# Reading the interface of a minibinder against a DUF86 protein

The starting design is a 70-residue minibinder that lays two helices and their connecting loop against a DUF86 domain-containing protein from Polyangia. All structures and effects described here come from a structural model, so they are plausible predictions that have not been checked by experiment.

Target: MTQEQLWSKLDVLKANLDKLARVPAGSLEEFTGDFRNVASTLYLLQTSIQALIDLGSVIVASRALPTPRTSHDVFARLEEAELLPPGTAARFSPIVGFRNRVVHLYDRIDERRVYEILTVHRQDLAELADLLLAALEQPES

Starting binder: QSKKEKKKKKIIKAIKAFAEFMLEIFKEMIKNEENAENEDEPPMTPEERANLMIITFALFLKHIKKILKQ

In silico complex, binder last:
Amino acid sequence: MTQEQLWSKLDVLKANLDKLARVPAGSLEEFTGDFRNVASTLYLLQTSIQALIDLGSVIVASRALPTPRTSHDVFARLEEAELLPPGTAARFSPIVGFRNRVVHLYDRIDERRVYEILTVHRQDLAELADLLLAALEQPES
Amino acid sequence: QSKKEKKKKKIIKAIKAFAEFMLEIFKEMIKNEENAENEDEPPMTPEERANLMIITFALFLKHIKKILKQ
């Protein structure tokens, strides 16, 4: 993936996070009252979290860091290299776990958990995007 | 109006909403493919389309089951 492709993915990610902010979610009843709210949120979360993992993986490779064994390890490698603040990998580990479950458990979707991620943790995704952007812009030393 | 008729109206409304939403997804897919060569915005990948369709269908069925159990 080229540098230009990375920046294009960041722009799409930011657009997806903006779309998540516009999903009707003033209450759990409003959110779950239209299955399209939940479907759109799951789709946008899944694609946004995968994009964050992909961006992190490209940075790991471009800095010749040790190859991650799991999606969680991606952010750990960046943190160990001081490209992400201390505690970042642990902070975002639950979001990676959520994405893995969503892909494989369509008939067991917990709509209350989705609502919680949308309303409480959406800013965490935006912050991780900004941290990865800052890591991309750091000069190699 | 009986409880069965109220449930039937809710199910018909849900089917209409599902069909309209799926039509919007399909129209966006066609628009993106027609414009892919002429725009910078990347189209939805086949995997992304499949995931959205599967997720939407699963949630629609869950909604129908909820109506039937009321």

Binder A17 and F18 in helix 1 join F60 and H63 in helix 2 around target F35. Binder M44 and L52 meet target Y43, while N51, I54, I55 and A58 of helix 2 gather around target Y106. Each trial is compared with the baseline, meaning the best design up to that point.

## 1. N51->V/K62->H

The helix 2 pair N51->V/K62->H scores below the baseline. Binder N51 hydrogen bonds to target Y106, and binder K62 to the backbone of target I109. Valine has no polar group and histidine has less reach than lysine, so poorer polar pairing is a possible cause. The variant cannot be placed reliably, though, and neither mutation can be blamed alone.

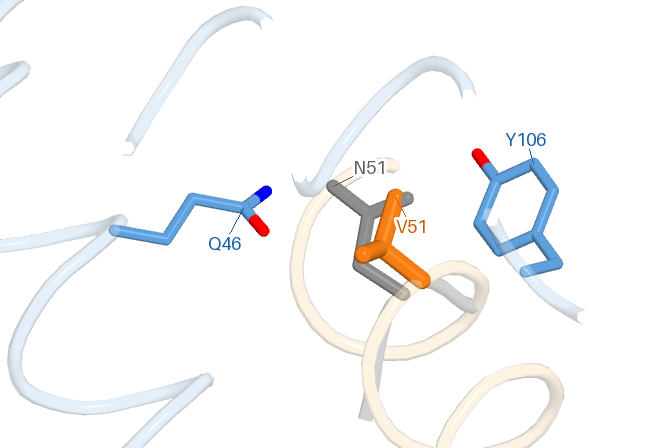
N51->V near target Q46 and Y106, with the old side chain in gray, the new one in orange and target residues in blue. The close-ups each come from a single predicted structure, whose polar contacts are dashed; the text follows the consensus of the predictions, so the two can differ.

## 2. A17->G

With A17->G in helix 1, the design scores about level with the baseline, and alanine stays. Its methyl group rests against target F35 and R36. Glycine removes that group and generally makes a helix less stable, but the variant's placement is uncertain, so the contacts cannot explain the tolerance.

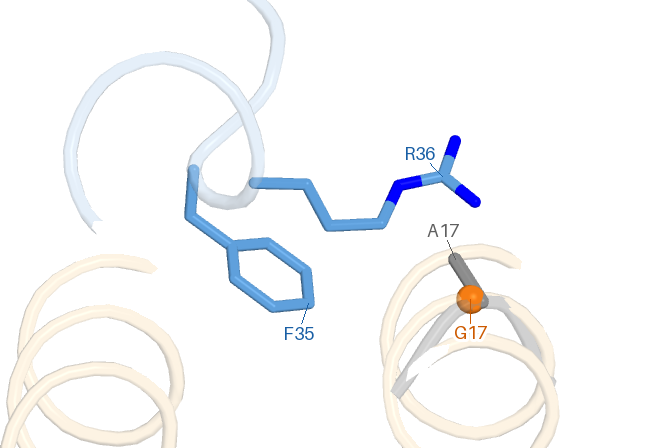
A17->G beside target F35 and R36, with the variant laid onto the earlier pose.

## 3. F21->T

The F21->T variant is predicted to bind more weakly and is dropped. Binder F21 reaches from helix 1 to target R36. There is no dependable pose for the variant, but a small, branched threonine probably cannot cover the arginine as an aromatic ring does.

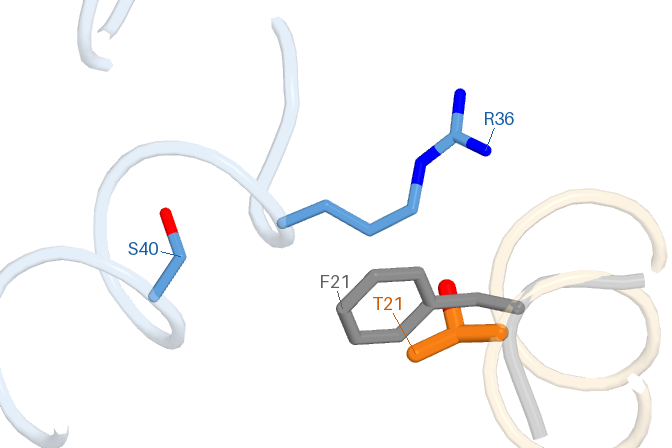
F21->T with target R36 and S40.

## 4. E48->W

Putting E48->W into helix 2 leaves predicted binding essentially unchanged. The glutamate only grazes target T47, whereas tryptophan lies against target Y43, Q46 and V103. The contacts do not explain why this broader coverage earns nothing, and the baseline keeps E48.

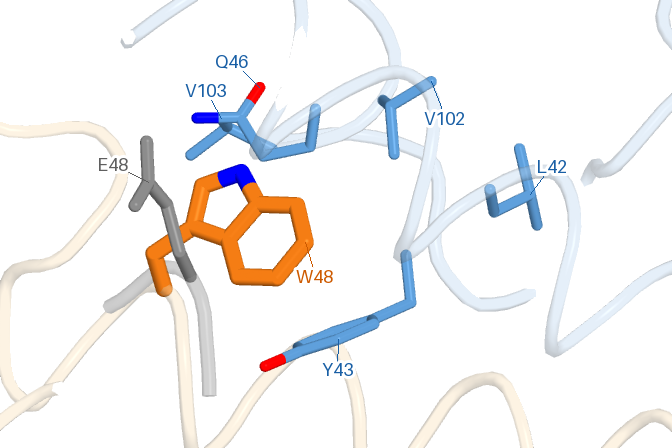
E48->W among target L42, Y43, Q46, V102 and V103, with the old binder laid onto the new pose.

## 5. N51->E/K66->R

N51->E/K66->R, both in helix 2, scores above the baseline, and both mutations carry forward. Binder position 51 trades its hydrogen bond to target Y106 for a salt bridge with target R99. Binder K66 has no consistent partner, but arginine there hydrogen bonds to the backbone of target T32.

Elsewhere, binder I55 picks up target V103, and binder E41 comes near target D54, a potentially repulsive pairing. The new polar links plausibly drive the gain, although their shares cannot be separated.

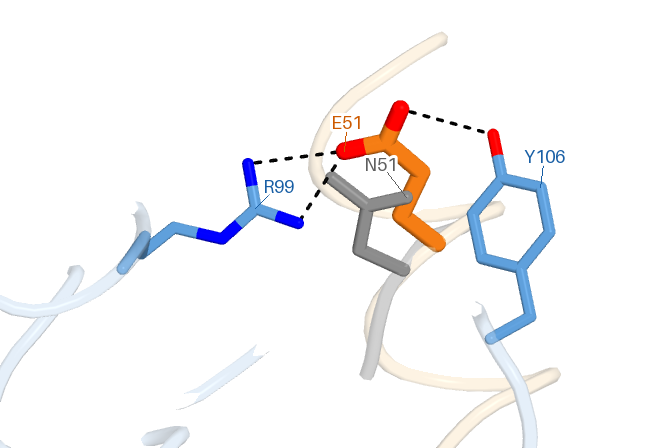
N51->E with target R99 and Y106, the old binder laid onto the new pose.

## 6. F60->Y

Predicted binding weakens with F60->Y in helix 2, so phenylalanine stays. Binder F60 sits against target F35. Tyrosine adds only a hydroxyl, which may be costly to bury in a nonpolar cluster, but the variant's position is too uncertain to confirm that.

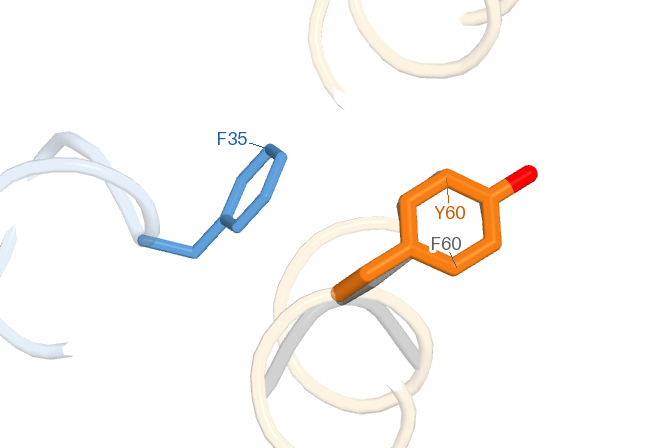
F60->Y next to target F35.

## 7. F18->E/L52->M

The F18->E/L52->M design scores far below the baseline and is discarded. Binder F18 in helix 1 contacts target F35, and binder L52 in helix 2 contacts target Y43. The variant has no trustworthy pose. Putting a charge in place of a ring beside target F35 is the natural chemical suspect, but the more flexible methionine could also contribute.

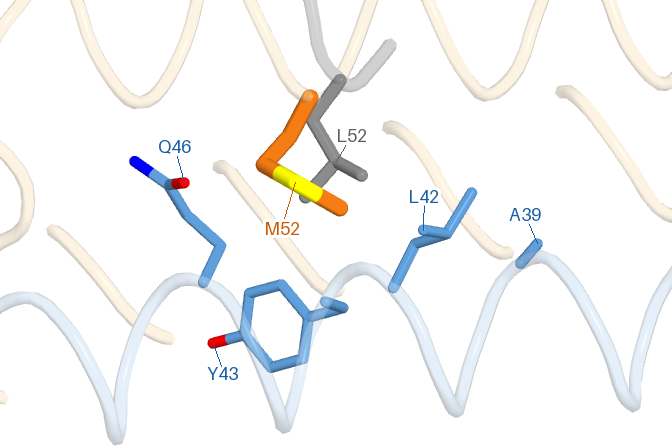
L52->M amid target A39, L42, Y43 and Q46.

## 8. A17->Q/L59->R

Combining A17->Q/L59->R gives a binder predicted to bind more weakly, and the baseline stands. Binder A17 touches target R36, while L59 of helix 2 nestles among target V38, A39, I109 and E111. A charged arginine may suit that mostly nonpolar patch poorly, even with a glutamate nearby. With two mutations and no reliable placement, that remains an inference.

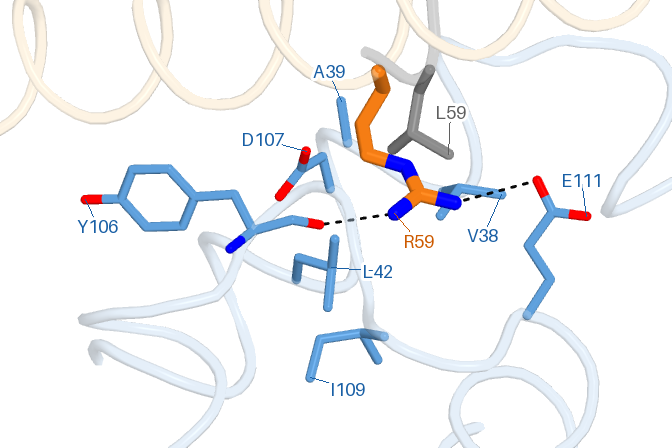
L59->R with target V38, A39, L42, Y106, D107, I109 and E111.

## 9. I25->L

I25->L in helix 1 is predicted to bind more tightly and becomes the baseline. Isoleucine makes no lasting contact with the target, whereas leucine meets target Y43. The two are isomers, so the benefit probably comes from shape: moving the branch outward may bring it to the ring, and leucine is also more comfortable in a helix.

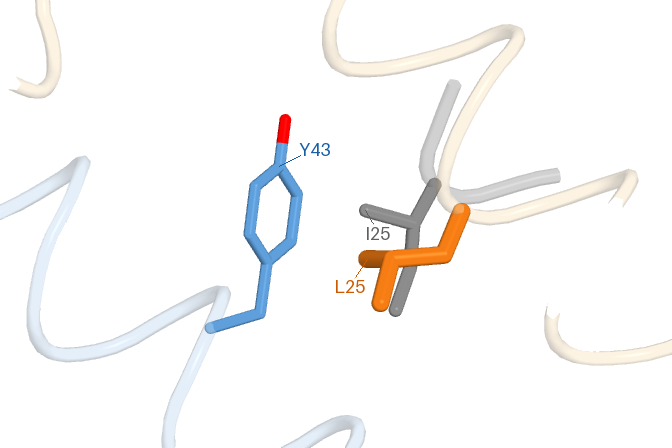
I25->L beside target Y43.

## 10. K62->R

The conservative K62->R scores about the same as the baseline and is not kept. Binder K62 now forms a salt bridge with target E111. Arginine preserves the bridge, leans against that glutamate and adds a hydrogen bond to the backbone of target I109. The shared positive charge may be what matters most.

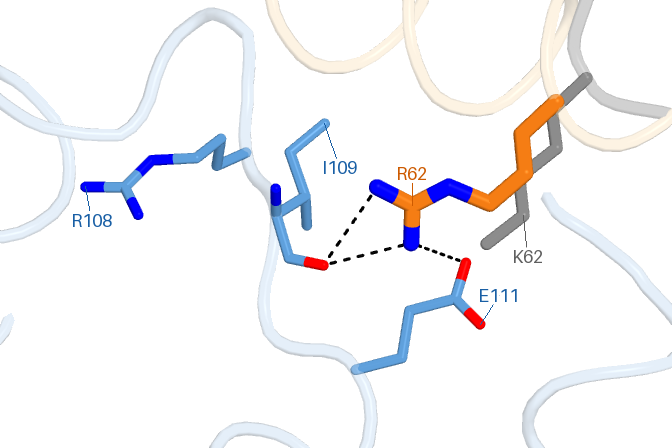
K62->R near target R108, I109 and E111.

## 11. E39->R/E51->Q

With E39->R/E51->Q, the design scores below the baseline, so both glutamates stay. In the binder's loop, E39 touches target Q5 and hydrogen bonds to target S8, and arginine keeps both partners. Binder Q51 rests on target V103 but gives up the salt bridge to target R99.

Binder N32 also loses its hydrogen bond to target Y43, and binder M44 and I55 part from target Q46 and V103, respectively. The missing charge pair is a likely contributor, though this trial does not isolate it.

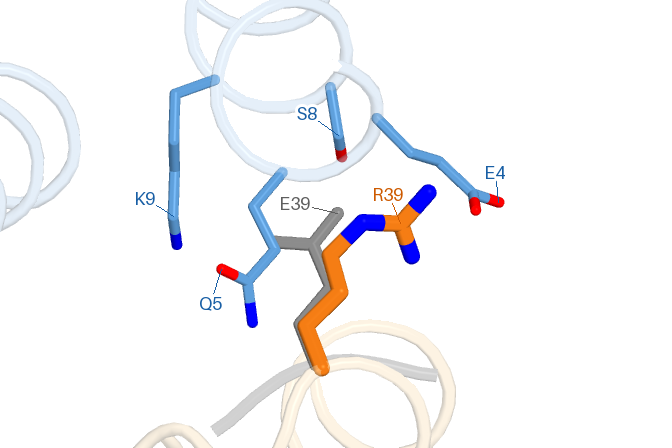
E39->R alongside target E4, Q5, S8 and K9.

## 12. T56->M

Predicted binding hardly moves with T56->M in helix 2, and threonine remains. It touches target F35 and A39, while methionine keeps only the alanine contact. Binder M44 also loses target T47. The longer side chain appears to be accommodated without finding a new partner.

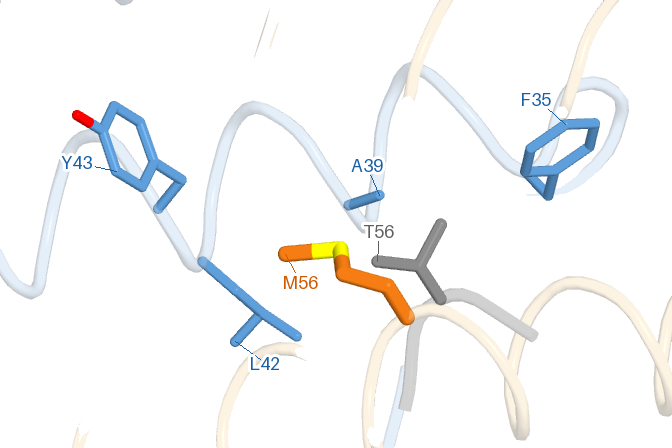
T56->M with target F35, A39, L42 and Y43.

## 13. N38->V

N38->V, at the end of helix 1, scores on a par with the baseline and is left out. Asparagine just brushes target Q5, and valine forms a backbone hydrogen bond to it. Such a bond needs no particular side chain, which fits a peripheral position with little influence.

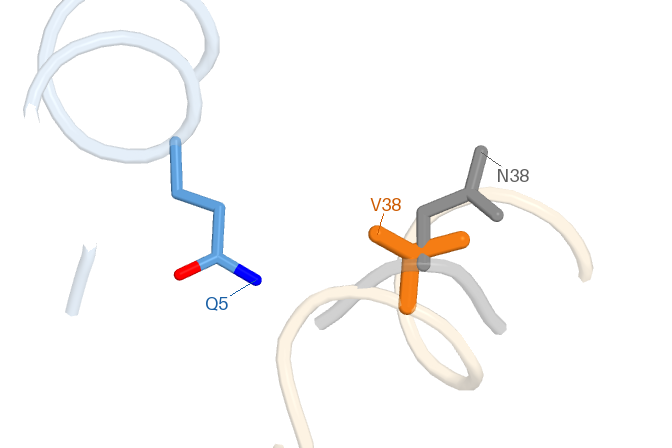
N38->V next to target Q5.

## 14. P42->H/I54->H

The pair P42->H/I54->H roughly ties the baseline, which is retained. In the binder's loop, histidine turns proline's faint contact with target Q50 into a fuller one. In helix 2, I54 lies against target Y106, whereas H54 touches and hydrogen bonds to target D107. These gains may be offset by binder M44 losing target T47 and binder A58 losing target D107.

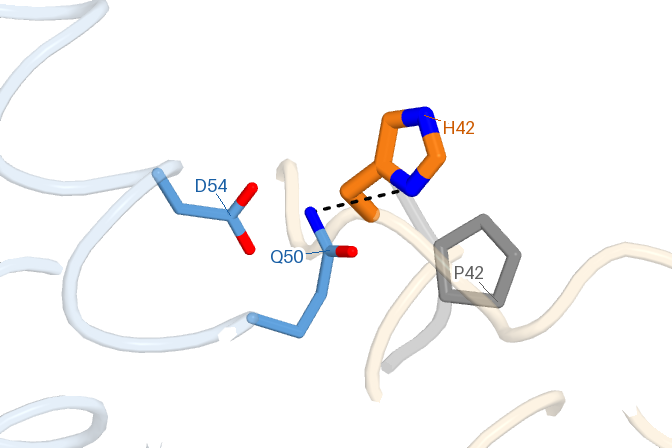
P42->H near target Q50 and D54.

## 15. H63->Q

With H63->Q in helix 2, the binder is predicted to bind more tightly, and the mutation is kept. Histidine simply rests against target F35, while glutamine hydrogen bonds to its backbone. Binder A17 also regains contact with target F35.

The gain comes despite losing the hydrogen bond from binder N32 to target Y43 and the contact of binder E39 with target Q5. A flexible amide that reaches the target backbone may be worth more than those interactions.

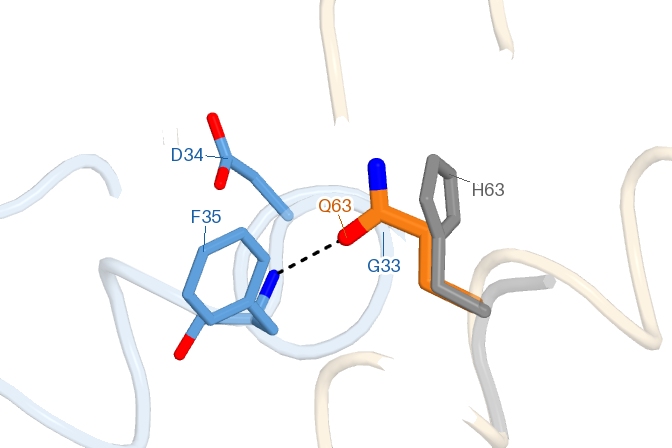
H63->Q beside target G33, D34 and F35.

## 16. K13->E/A17->Q

The helix 1 pair K13->E/A17->Q scores above the baseline and replaces it. Binder position 13 has no persistent target contact before or after, and Q17 touches target F35 and R36 just as alanine does. Farther away, binder I54 gains target D107.

The contacts do not settle the cause. Glutamine may cover its partners more fully, or the charge reversal may act at a distance. Since A17->Q is acceptable here, L59->R looks the likelier problem in trial 8, although the baselines differ.

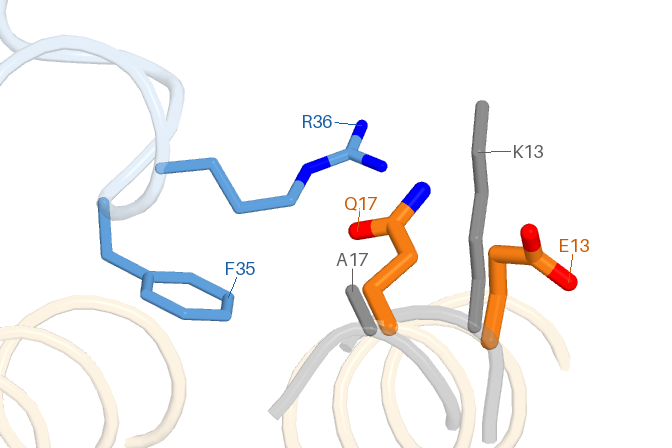
K13->E/A17->Q with target F35 and R36.

## 17. K62->R

Repeated on the current baseline, K62->R makes no clear difference to predicted binding, and lysine stays. Both residues form the salt bridge with target E111. Arginine again adds a hydrogen bond to the backbone of target I109, while binder I54 loses target D107. Either positive side chain seems to serve.

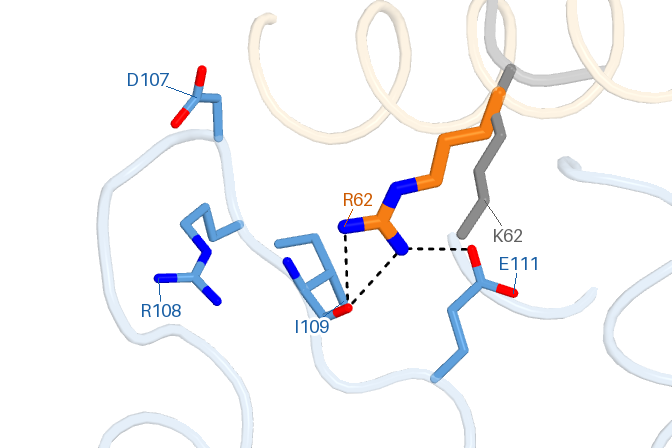
K62->R among target D107, R108, I109 and E111.

## The resulting design and what the predictions favor

The best design is the one from trial 16, carrying K13->E/A17->Q/I25->L/N51->E/H63->Q/K66->R. It scores far above the start, and its interface is modelled with confidence.

Final binder: QSKKEKKKKKIIEAIKQFAEFMLELFKEMIKNEENAENEDEPPMTPEERAELMIITFALFLKQIKRILKQ

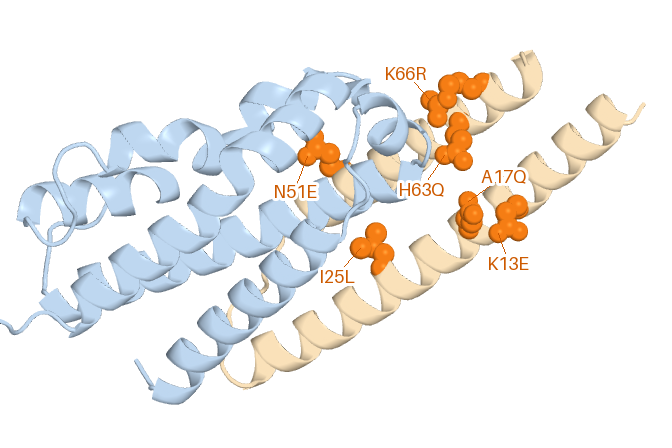
The final complex, with the target in pale blue, the binder in pale orange and side chains that differ from the start as orange spheres.

The predictions favor a nonpolar core built around target F35 and Y43. Binder F18, F21 and F60 surround the first, with glutamine accepted alongside at 17, and binder L25, M44 and L52 cover the second. Leucine is preferred to isoleucine at 25. Binder I55 and L59 extend this surface over target V103, I109, V38 and A39.

Around that core, they favor polar side chains with specific partners: glutamate at binder 51 for target R99, lysine or arginine at 62 for target E111, and glutamine at 63 and arginine at 66 for the target backbone at F35 and T32. Of the retained mutations, only those at 25 and 63 show a benefit in isolation.

They argue against shrinking binder F21 to threonine or adding a hydroxyl to F60. Less certainly, because the evidence comes from paired mutations, they discourage charges at binder 18 and 59 and removal of the charge at 51. Extra contacts at binder 38, 42, 48 or 54 bring no predicted gain in these trials, so the priority is an intact aromatic core with well-matched polar groups at its edge.